# Side-chain swaps in a nanobody against 7,8-dihydroneopterin aldolase

Target, 7,8-dihydroneopterin aldolase from a Flavobacteriales bacterium: MTIVVTSSGAERKFYVMSTICLNNMEVYAYHGVFEVEQKVGQWYTVNLEIDVDFSEAAINDDLKGTIDYSKLNEIIRKEMTVKSRLIEHVAHRIANCVLETFPNIEGGTLSIAKKNPPVQGEMESVEVVIEL

Starting nanobody: QVQLVESGGGSVQAGGSLRLSCAASGSISDYNYMAWFRQAPGKGREGVAVIDSSGNSYDAVKGRFTISQDNAKNTLYLQMNSLKPEDTAMYYCAALKSTRDSYGYSDLDDWDYWGQGTQVTVSS

Predicted structure:
């Protein structure tokens, strides 16, 4: 095992894992258990963080060593068009598709927030979170 | 062929109220769903409120907008209170006869009839 010494002289075994983030994607979609909810739709916010080692891409300025975030955007938007009763199910489909498309993902987080949940009382949103 | 004609749009200051009307050329009791949609400049069309033939309703603007209908007048209403500049949009009435769910897909093509719209402008 090789110990890496930084320019400050301190011993460090690890660097912070590199991450690609798609932040605050706003998507209009028609999910819901309530039938009238499915007829008019509403806004959702999607956040995706993926942990991936893109050191080679960063060093060489080469697309081969990273993940194409435009493809991640396409996956999310396509799966959000498939009407579902539960946003948990939508999150499951997105997570599966992302991991199957990019098997080099080492971890991450996916969240989907329903901004106008049909519940009594005030709240900003109902959000489901999946750890990849 | 059914015609839907919206009215009641206009300009109002923030915090104000407007009531939109949608007159139908046929009996509105024949439709399983009636709804209001809106479209701001440069944005996609989005749902605002919907009411079914049993009187169940949903509004996407959380307590500020109320959808209702008057079967005797063949008219759908949208009461809009506490208006904000972000409510500025063209507002459309829509009607849907079918009870069938478009399993797996939902979009604006599901709706059978659309009005031409009425403009609502909310100044700050």
């Amino acid at each position: 095992m090789t110990i890496v010494v930084t320019s400050s002289g301190a011993e460090r075994k690890f660097y912070v894992m590199s991450t690609i983030c798609l932040n605050n994607m706003e998507v209009y979609a028609y999910h819901g258990v309530f039938e009238v909810e499915q007829k008019v739709g509403q806004w959702y916010t999607v956040n995706l963080e993926i942990d991936v080692d893109f050191s080679e891409a960063a060093i060489n300025d080469d697309l081969k060593g990273t993940i194409d975030y435009s493809k991640l955007n396409e996956i999310i938007r396509k799966e959000m068009t498939v009407k579902s009763r539960l946003i948990e199910h939508v999150a499951h489909r997105i997570a599966n598709c992302v991991l199957e498309t990019f098997p080099n993902i080492e971890g991450g987080t996916l969240s989907i927030a329903k901004k106008n949940p049909p519940v009594q009382g005030e709240m900003e949103s109902v959000e489901v979170v999946i750890e990849l | 062929q059914v015609q839907l004609v919206e009215s009641g749009g206009g300009s109002v200051q923030a915090g104000g109220s407007l009531r939109l009307s949608c007159a139908a050329s046929g009996s509105i009791s024949d439709y399983n769903y009636m709804a209001w949609f809106r479209q701001a400049p440069g944005k996609g069309r989005e749902g605002v409120a919907v009411i079914d033939s049993s009187g169940n309703s949903y509004d996407a603007v959380k307590g500020r907008f109320t959808i209702s209908q008057d079967n005797a007048k063949n008219t759908l209403y949208l009461q809009m209170n506490s208006l904000k500049p972000e409510d500025t949009a063209m507002y459309y009435c829509a009607a849907l006869k079918s009870t069938r769910d478009s399993y797996g897909y939902s979009d604006l093509d599901d709706w059978d009839y659309w009005g031409q719209g009425t403009q609502v402008t909310v100044s700050s």

The site includes a helical stretch of the target containing Glu35, Val36, Lys39 and Val40, strand residues such as Tyr28 and Trp43, and loops carrying Lys83, Asn116 and Pro118. The nanobody meets it with its three variable loops (CDR1, CDR2 and CDR3) and part of its framework. Residues are numbered sequentially along each chain, not by an antibody scheme.

Every structure and every effect on binding described here is computed, and none is measured. Each variant is built on the running best, initially the starting nanobody, and compared with it.

## Asp52Tyr, Arg100Thr and Ser102Arg

The binder's Asp52, in CDR2, grazes target Val36. In CDR3, Arg100 grazes target Lys39, and Ser102 makes a backbone hydrogen bond to target Lys83.

The variant is predicted to bind more weakly and is dropped. It has no reliable pose from which to read contacts. An arginine at 102 might repel Lys83, but the effects of the swaps cannot be separated.

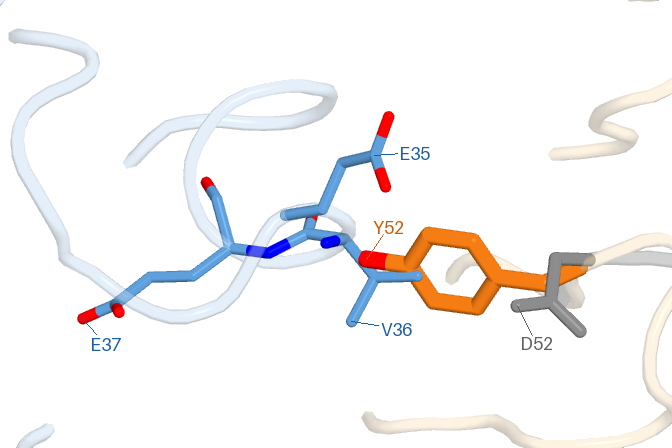
Asp52Tyr, overlaid on the earlier pose near target Glu35, Val36 and Glu37, with the old side chain gray, the new one orange and target residues blue. Dashes in these pictures mark polar contacts in a single prediction; some don't hold up in repeat predictions, and the text doesn't count them.

## Tyr33Arg, Val50Ile and Ser102Tyr

In CDR1, the binder's Tyr33 hydrogen-bonds to target Glu35 and lies against Val36 and Lys39. Val50, in CDR2, rests on target Val36 and Val40, while Ser102 has its backbone bond to Lys83.

These swaps are predicted to impair binding, so the starting design stays. The placement is uncertain. Arginine could pair with Glu35, but it would also bring positive charge near Lys39, which may be a cost.

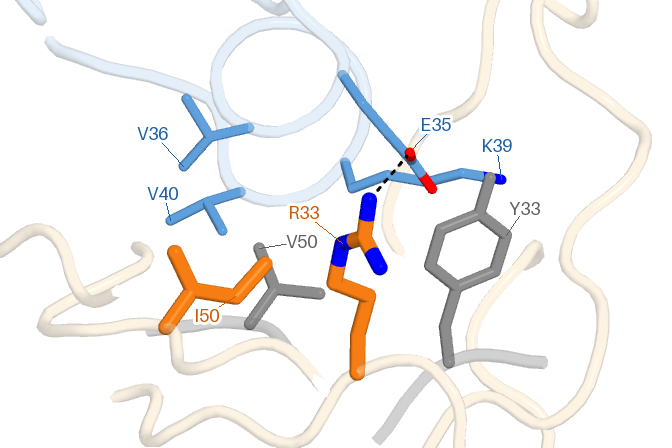
Val50Ile and Tyr33Arg beside target Glu35, Val36, Lys39 and Val40.

## Tyr33Leu, Tyr58Trp and Tyr103Ser

The binder's Tyr33 meets target Glu35, Val36 and Lys39. Tyr58, in CDR2, lies against target Val36, Glu37, Val40 and Pro118, and hydrogen-bonds to Gln42 and the backbone of Asn116. Tyr103, in CDR3, has no lasting contact.

This variant is predicted to bind more tightly and becomes the running best. Leu33 rests against Glu35 and Lys39, Trp58 covers Val40 and Pro118, and Ser103 stays free. Elsewhere, the binder's Asp107 gains a salt bridge to Lys83, and Ser102 a hydrogen bond to it. The broad indole ring may suit the nonpolar valine and proline well enough to offset lost hydrogen bonds, though no swap is tested alone.

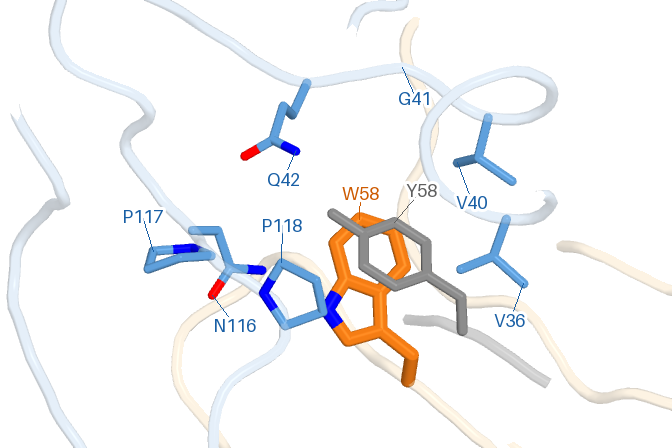
Tyr58Trp among target Val36, Val40, Gln42, Asn116 and Pro118.

## Gly104Asp, Ser106Asp and Asp107Leu

In CDR3, Gly104 bonds backbone to backbone with target Lys83, and Ser106 touches target Tyr30. Asp107 lies against Lys39 and Lys83, forming a salt bridge with the latter.

Binding is predicted to weaken, and the swaps are discarded. No dependable pose emerges. Glycine allows backbone angles that other residues resist, so replacing it may disturb the loop.

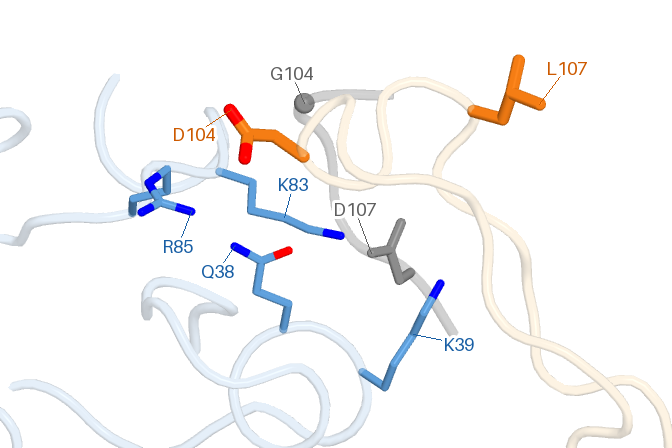
Asp107Leu and Gly104Asp, overlaid on the earlier pose near target Gln38, Lys39, Lys83 and Arg85.

## Ser102Gln, Tyr105Ile and Ser106Met

The binder's Ser102 hydrogen-bonds to target Lys83, Tyr105 brushes Thr81 and Lys83, and Ser106 touches Tyr30.

The variant is predicted to bind much more weakly and is set aside. Its position on the target is unresolved. Longer side chains in place of both serines might crowd CDR3, although the loss of the tyrosine could matter too.

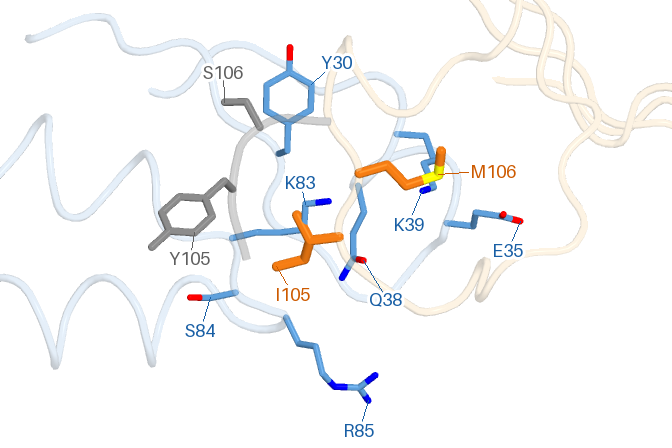
Ser106Met and Tyr105Ile, overlaid on the earlier pose near target Tyr30, Lys39, Lys83 and Arg85.

## Leu33Tyr, Asn56Ser and Trp111Asp

The binder's Leu33 rests against target Glu35 and Lys39, while Asn56, in CDR2, has no lasting contact. Trp111, in CDR3, lies along Lys39 and hydrogen-bonds to its backbone.

Predicted binding is about unchanged, and the running best stays. The nanobody adopts a different pose, with Tyr33 on Val36 and both Ser56 and Asp111 free of the target. Because the arrangement differs, this does not show that Trp111 is dispensable in the earlier pose.

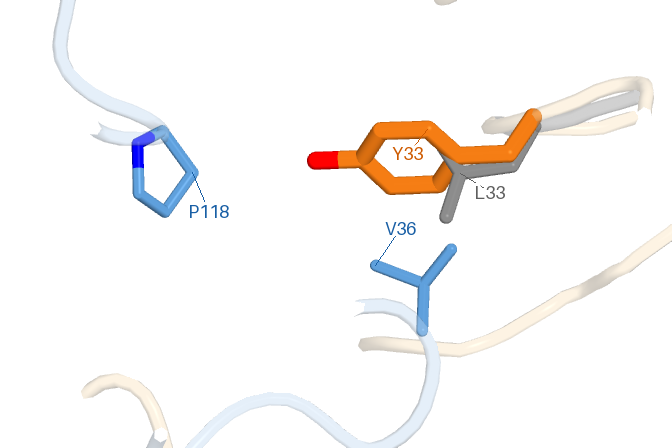
Leu33Tyr near target Val36 and Pro118, with the old binder overlaid on the new pose.

## Tyr105Phe

The binder's Tyr105 makes only glancing contact with target Thr81 and Lys83. Phenylalanine keeps its ring and removes its hydroxyl.

This swap is predicted to impair binding and is not kept. The pose becomes uncertain. The hydroxyl appears to matter, but such light contacts do not explain why.

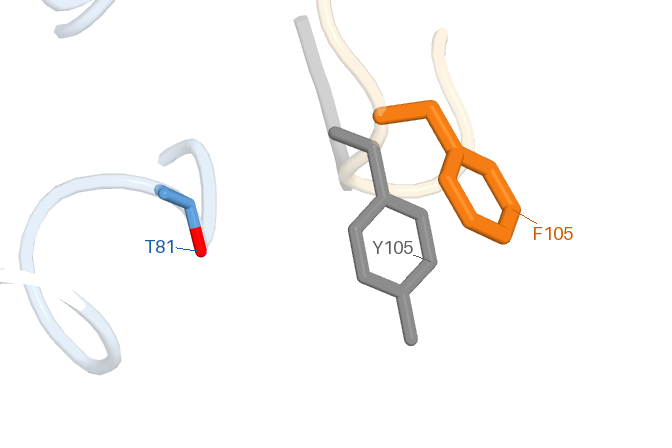
Tyr105Phe near target Thr81.

## Asp110Tyr

Asp110, in the binder's CDR3, forms a salt bridge with target Lys39.

Tyrosine here is predicted to impair binding severely, so the aspartate stays. The variant cannot be placed reliably. A bulky neutral ring cannot replace the charge pairing, which suggests that an acidic partner for Lys39 is valuable.

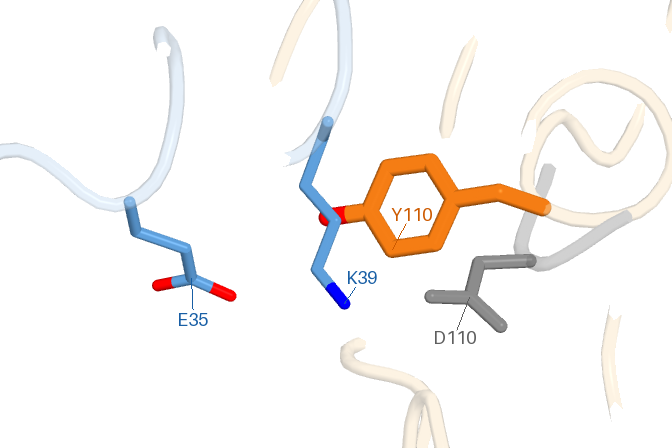
Asp110Tyr near target Glu35 and Lys39.

## Trp58Ser, Thr99Tyr and Ser102Gln

The binder's Trp58 covers target Val40 and Pro118. In CDR3, Thr99 hydrogen-bonds to target Glu35 and Ser102 to Lys83.

Much weaker binding is predicted, and the variant is dropped. It finds no well-defined pose. Serine would probably leave the nonpolar patch uncovered, though the other swaps may also disrupt hydrogen bonds.

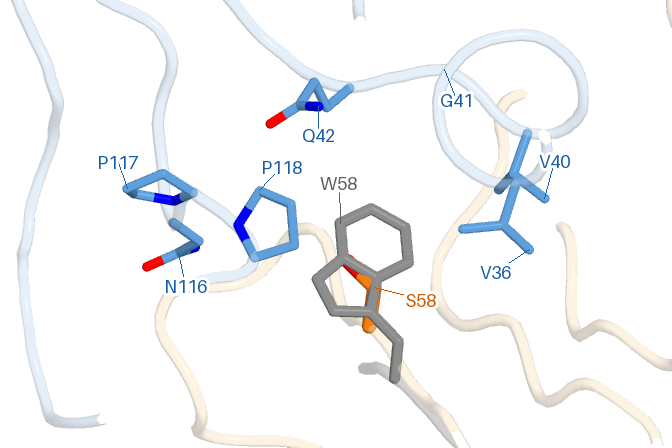
Trp58Ser among target Val36, Val40, Asn116 and Pro118.

## Asp107Pro

The binder's Asp107 lies against target Lys39 and Lys83 and has a salt bridge to Lys83.

The variant is predicted to bind much more tightly and becomes the running best. Pro107 rests on target Tyr30, and Asp110 adds packing against Lys39. The binder's Ser102 and Gly104 lose their bonds to Lys83, and Trp58 leaves Val40.

Proline restricts the backbone, and its ring suits an aromatic neighbor. It may therefore hold CDR3 in a favorable shape, which would explain how the gain outweighs a lost salt bridge.

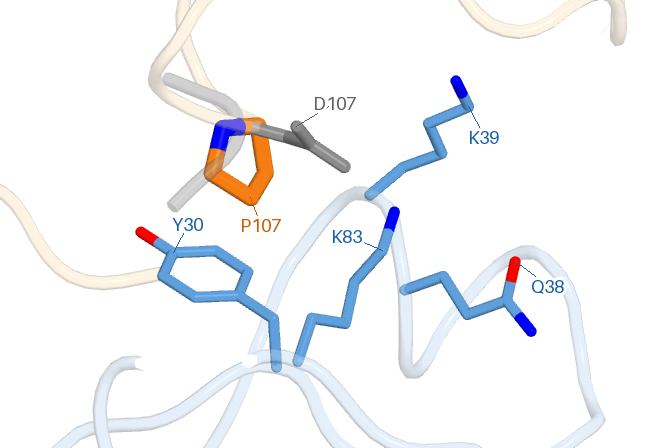
Asp107Pro among target Tyr30, Gln38, Lys39 and Lys83.

## Leu33Lys, Trp58Ile and Asp110Asn

The binder's Leu33 now touches target Glu35, and Trp58 lies on Val36 and Pro118. Asp110 rests against Lys39 and pairs with its charge.

Together these swaps are predicted to weaken binding sharply, and none is kept. No trustworthy pose results. Asparagine lacks the charge that pairs with Lys39, and isoleucine covers less surface than tryptophan, so either could contribute.

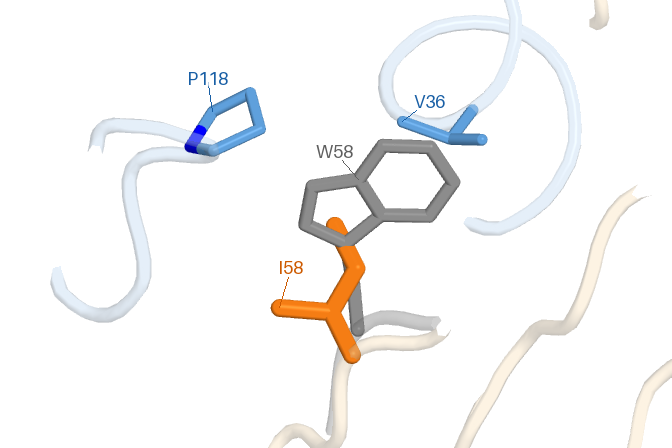
Trp58Ile, overlaid on the earlier pose near target Val36 and Pro118.

## Leu33Arg, Arg100Lys and Asp110Phe

The binder's Leu33 touches target Glu35, Arg100 grazes Lys39, and Asp110 holds the salt bridge to that lysine.

The variant is predicted to bind far more weakly, leaving the running best in place. Its docking is uncertain. As with tyrosine and asparagine at 110, the lost negative charge is a plausible cause, perhaps compounded by added positive charge at 33.

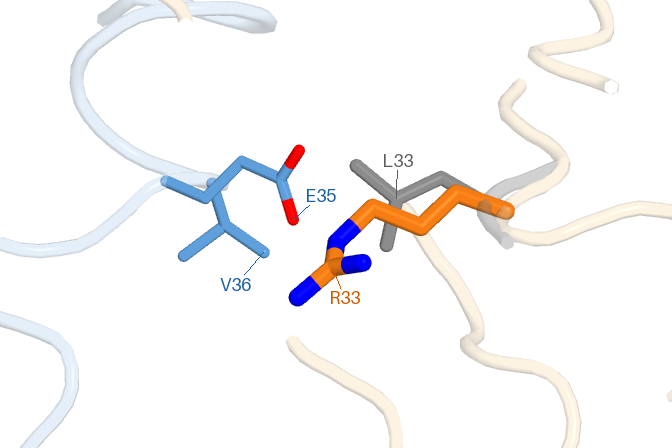
Leu33Arg, overlaid on the earlier pose near target Glu35 and Val36.

## Asn32Leu, Arg100Lys and Pro107Arg

Asn32, in the binder's CDR1, hydrogen-bonds to target Glu35. Arg100 grazes Lys39, and Pro107 rests on Tyr30.

These swaps are predicted to impair binding greatly and are discarded. The complex has no settled arrangement. Arginine at 107 would remove proline's restraint and put positive charge near the target's lysines, while leucine cannot reproduce the side-chain hydrogen bonding of asparagine.

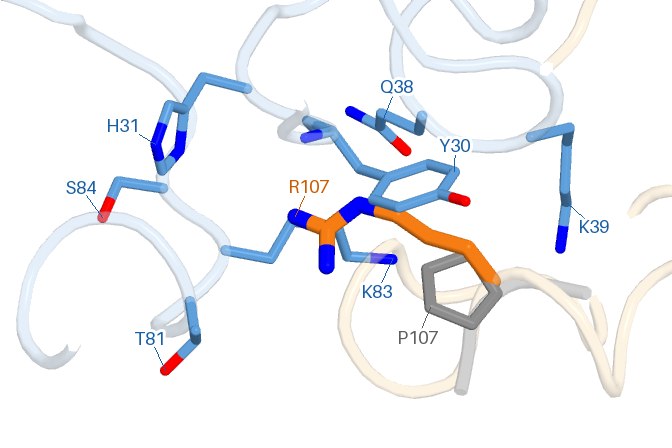
Pro107Arg, overlaid on the earlier pose near target Tyr30, Lys39 and Lys83.

## Val50Ala, Arg100Leu and Leu108Asp

The binder's Val50 rests on target Val36 and Val40. In CDR3, Arg100 grazes Lys39 and Leu108 brushes Tyr30.

This combination is predicted to improve binding and becomes the running best. The pose shifts, leaving Ala50 only lightly touching the valines and Leu100 against Glu35. Asp108 takes over the Lys39 salt bridge from Asp110 and adds a backbone hydrogen bond to that lysine. Trp58 regains Val40 and engages Asn116, while Pro107 leaves Tyr30.

Removing an arginine and adding an aspartate probably suits the positive Lys39, and the smaller alanine may allow the shift. The credit belongs to the set.

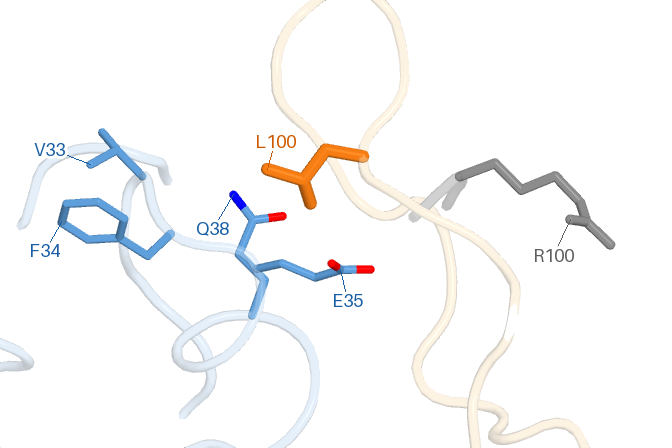
Arg100Leu near target Val33, Phe34, Glu35 and Gln38, with the old binder overlaid on the new pose.

## Ala50Val, Ser103Asp and Asp108Leu

The binder's Ala50 lightly touches target Val36 and Val40, and Ser103 grazes Arg85. Asp108 holds Lys39 through a salt bridge and a backbone hydrogen bond.

The variant is predicted to bind more weakly and is dropped. Val50 again rests on both valines, Asp103 has no lasting contact, and Leu108 only brushes Tyr30. The binder's Asp101 picks up Lys39, but Leu100 loses Glu35, Gly104 loses Gln38 and Tyr105 loses Lys83. Losing Asp108 may loosen the loop, though the other swaps could share responsibility.

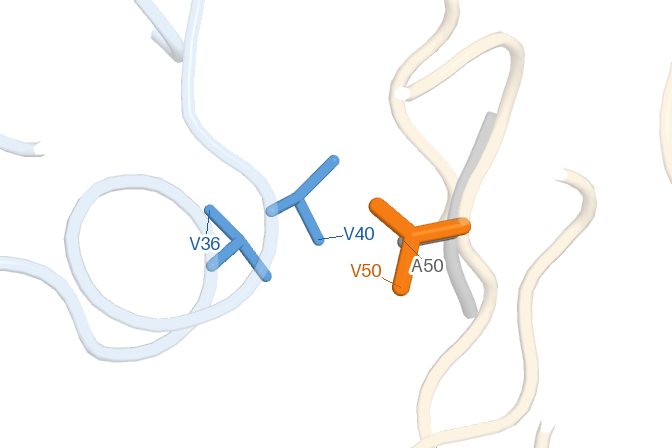
Ala50Val beside target Val36 and Val40.

## The final design

The overall best carries Tyr33Leu, Val50Ala, Tyr58Trp, Arg100Leu, Tyr103Ser, Asp107Pro and Leu108Asp. It is predicted to bind much more tightly than the starting nanobody, with a confidently modelled interface.

Final sequence: QVQLVESGGGSVQAGGSLRLSCAASGSISDYNLMAWFRQAPGKGREGVAAIDSSGNSWDAVKGRFTISQDNAKNTLYLQMNSLKPEDTAMYYCAALKSTLDSSGYSPDDDWDYWGQGTQVTVSS

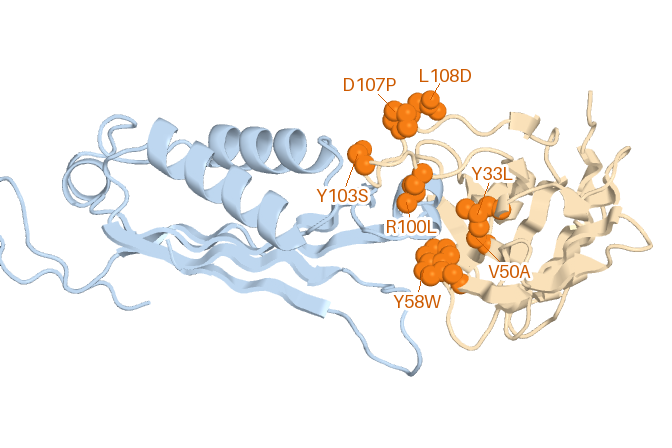
The whole final complex, with the target pale blue, the binder pale orange and side chains that differ from the start shown as orange spheres.

## What this target wants from a binder

The predictions favor a CDR3 that surrounds target Lys39 and offers it an acidic partner. In the final design, Asp108 supplies the salt bridge, Ser106 and Asp110 add hydrogen bonds, and Leu96 and Trp111 provide nonpolar packing. Nearby, Asp109 pairs with target Lys83, and Tyr105 lies along Lys83, Ser84 and Arg85. Proline at 107 gives the only gain traced to a single swap, possibly by shaping the loop.

The nonpolar patch of target Val36, Val40 and Pro118 appears to favor a large aromatic side chain at binder position 58, supported by framework Phe37 on Val40. Target Glu35 takes a hydrogen bond from Asn32 and packing from Leu100, while framework Glu46 and Gly47 hold the edge at target Tyr28 and Trp43.

The predictions argue against removing the hydroxyl of Tyr105 or replacing Asp110 while it pairs with Lys39. On weaker evidence, drawn from combined swaps, they also disfavor smaller residues at 58, larger ones at 102, and positive charge at 33 or 107.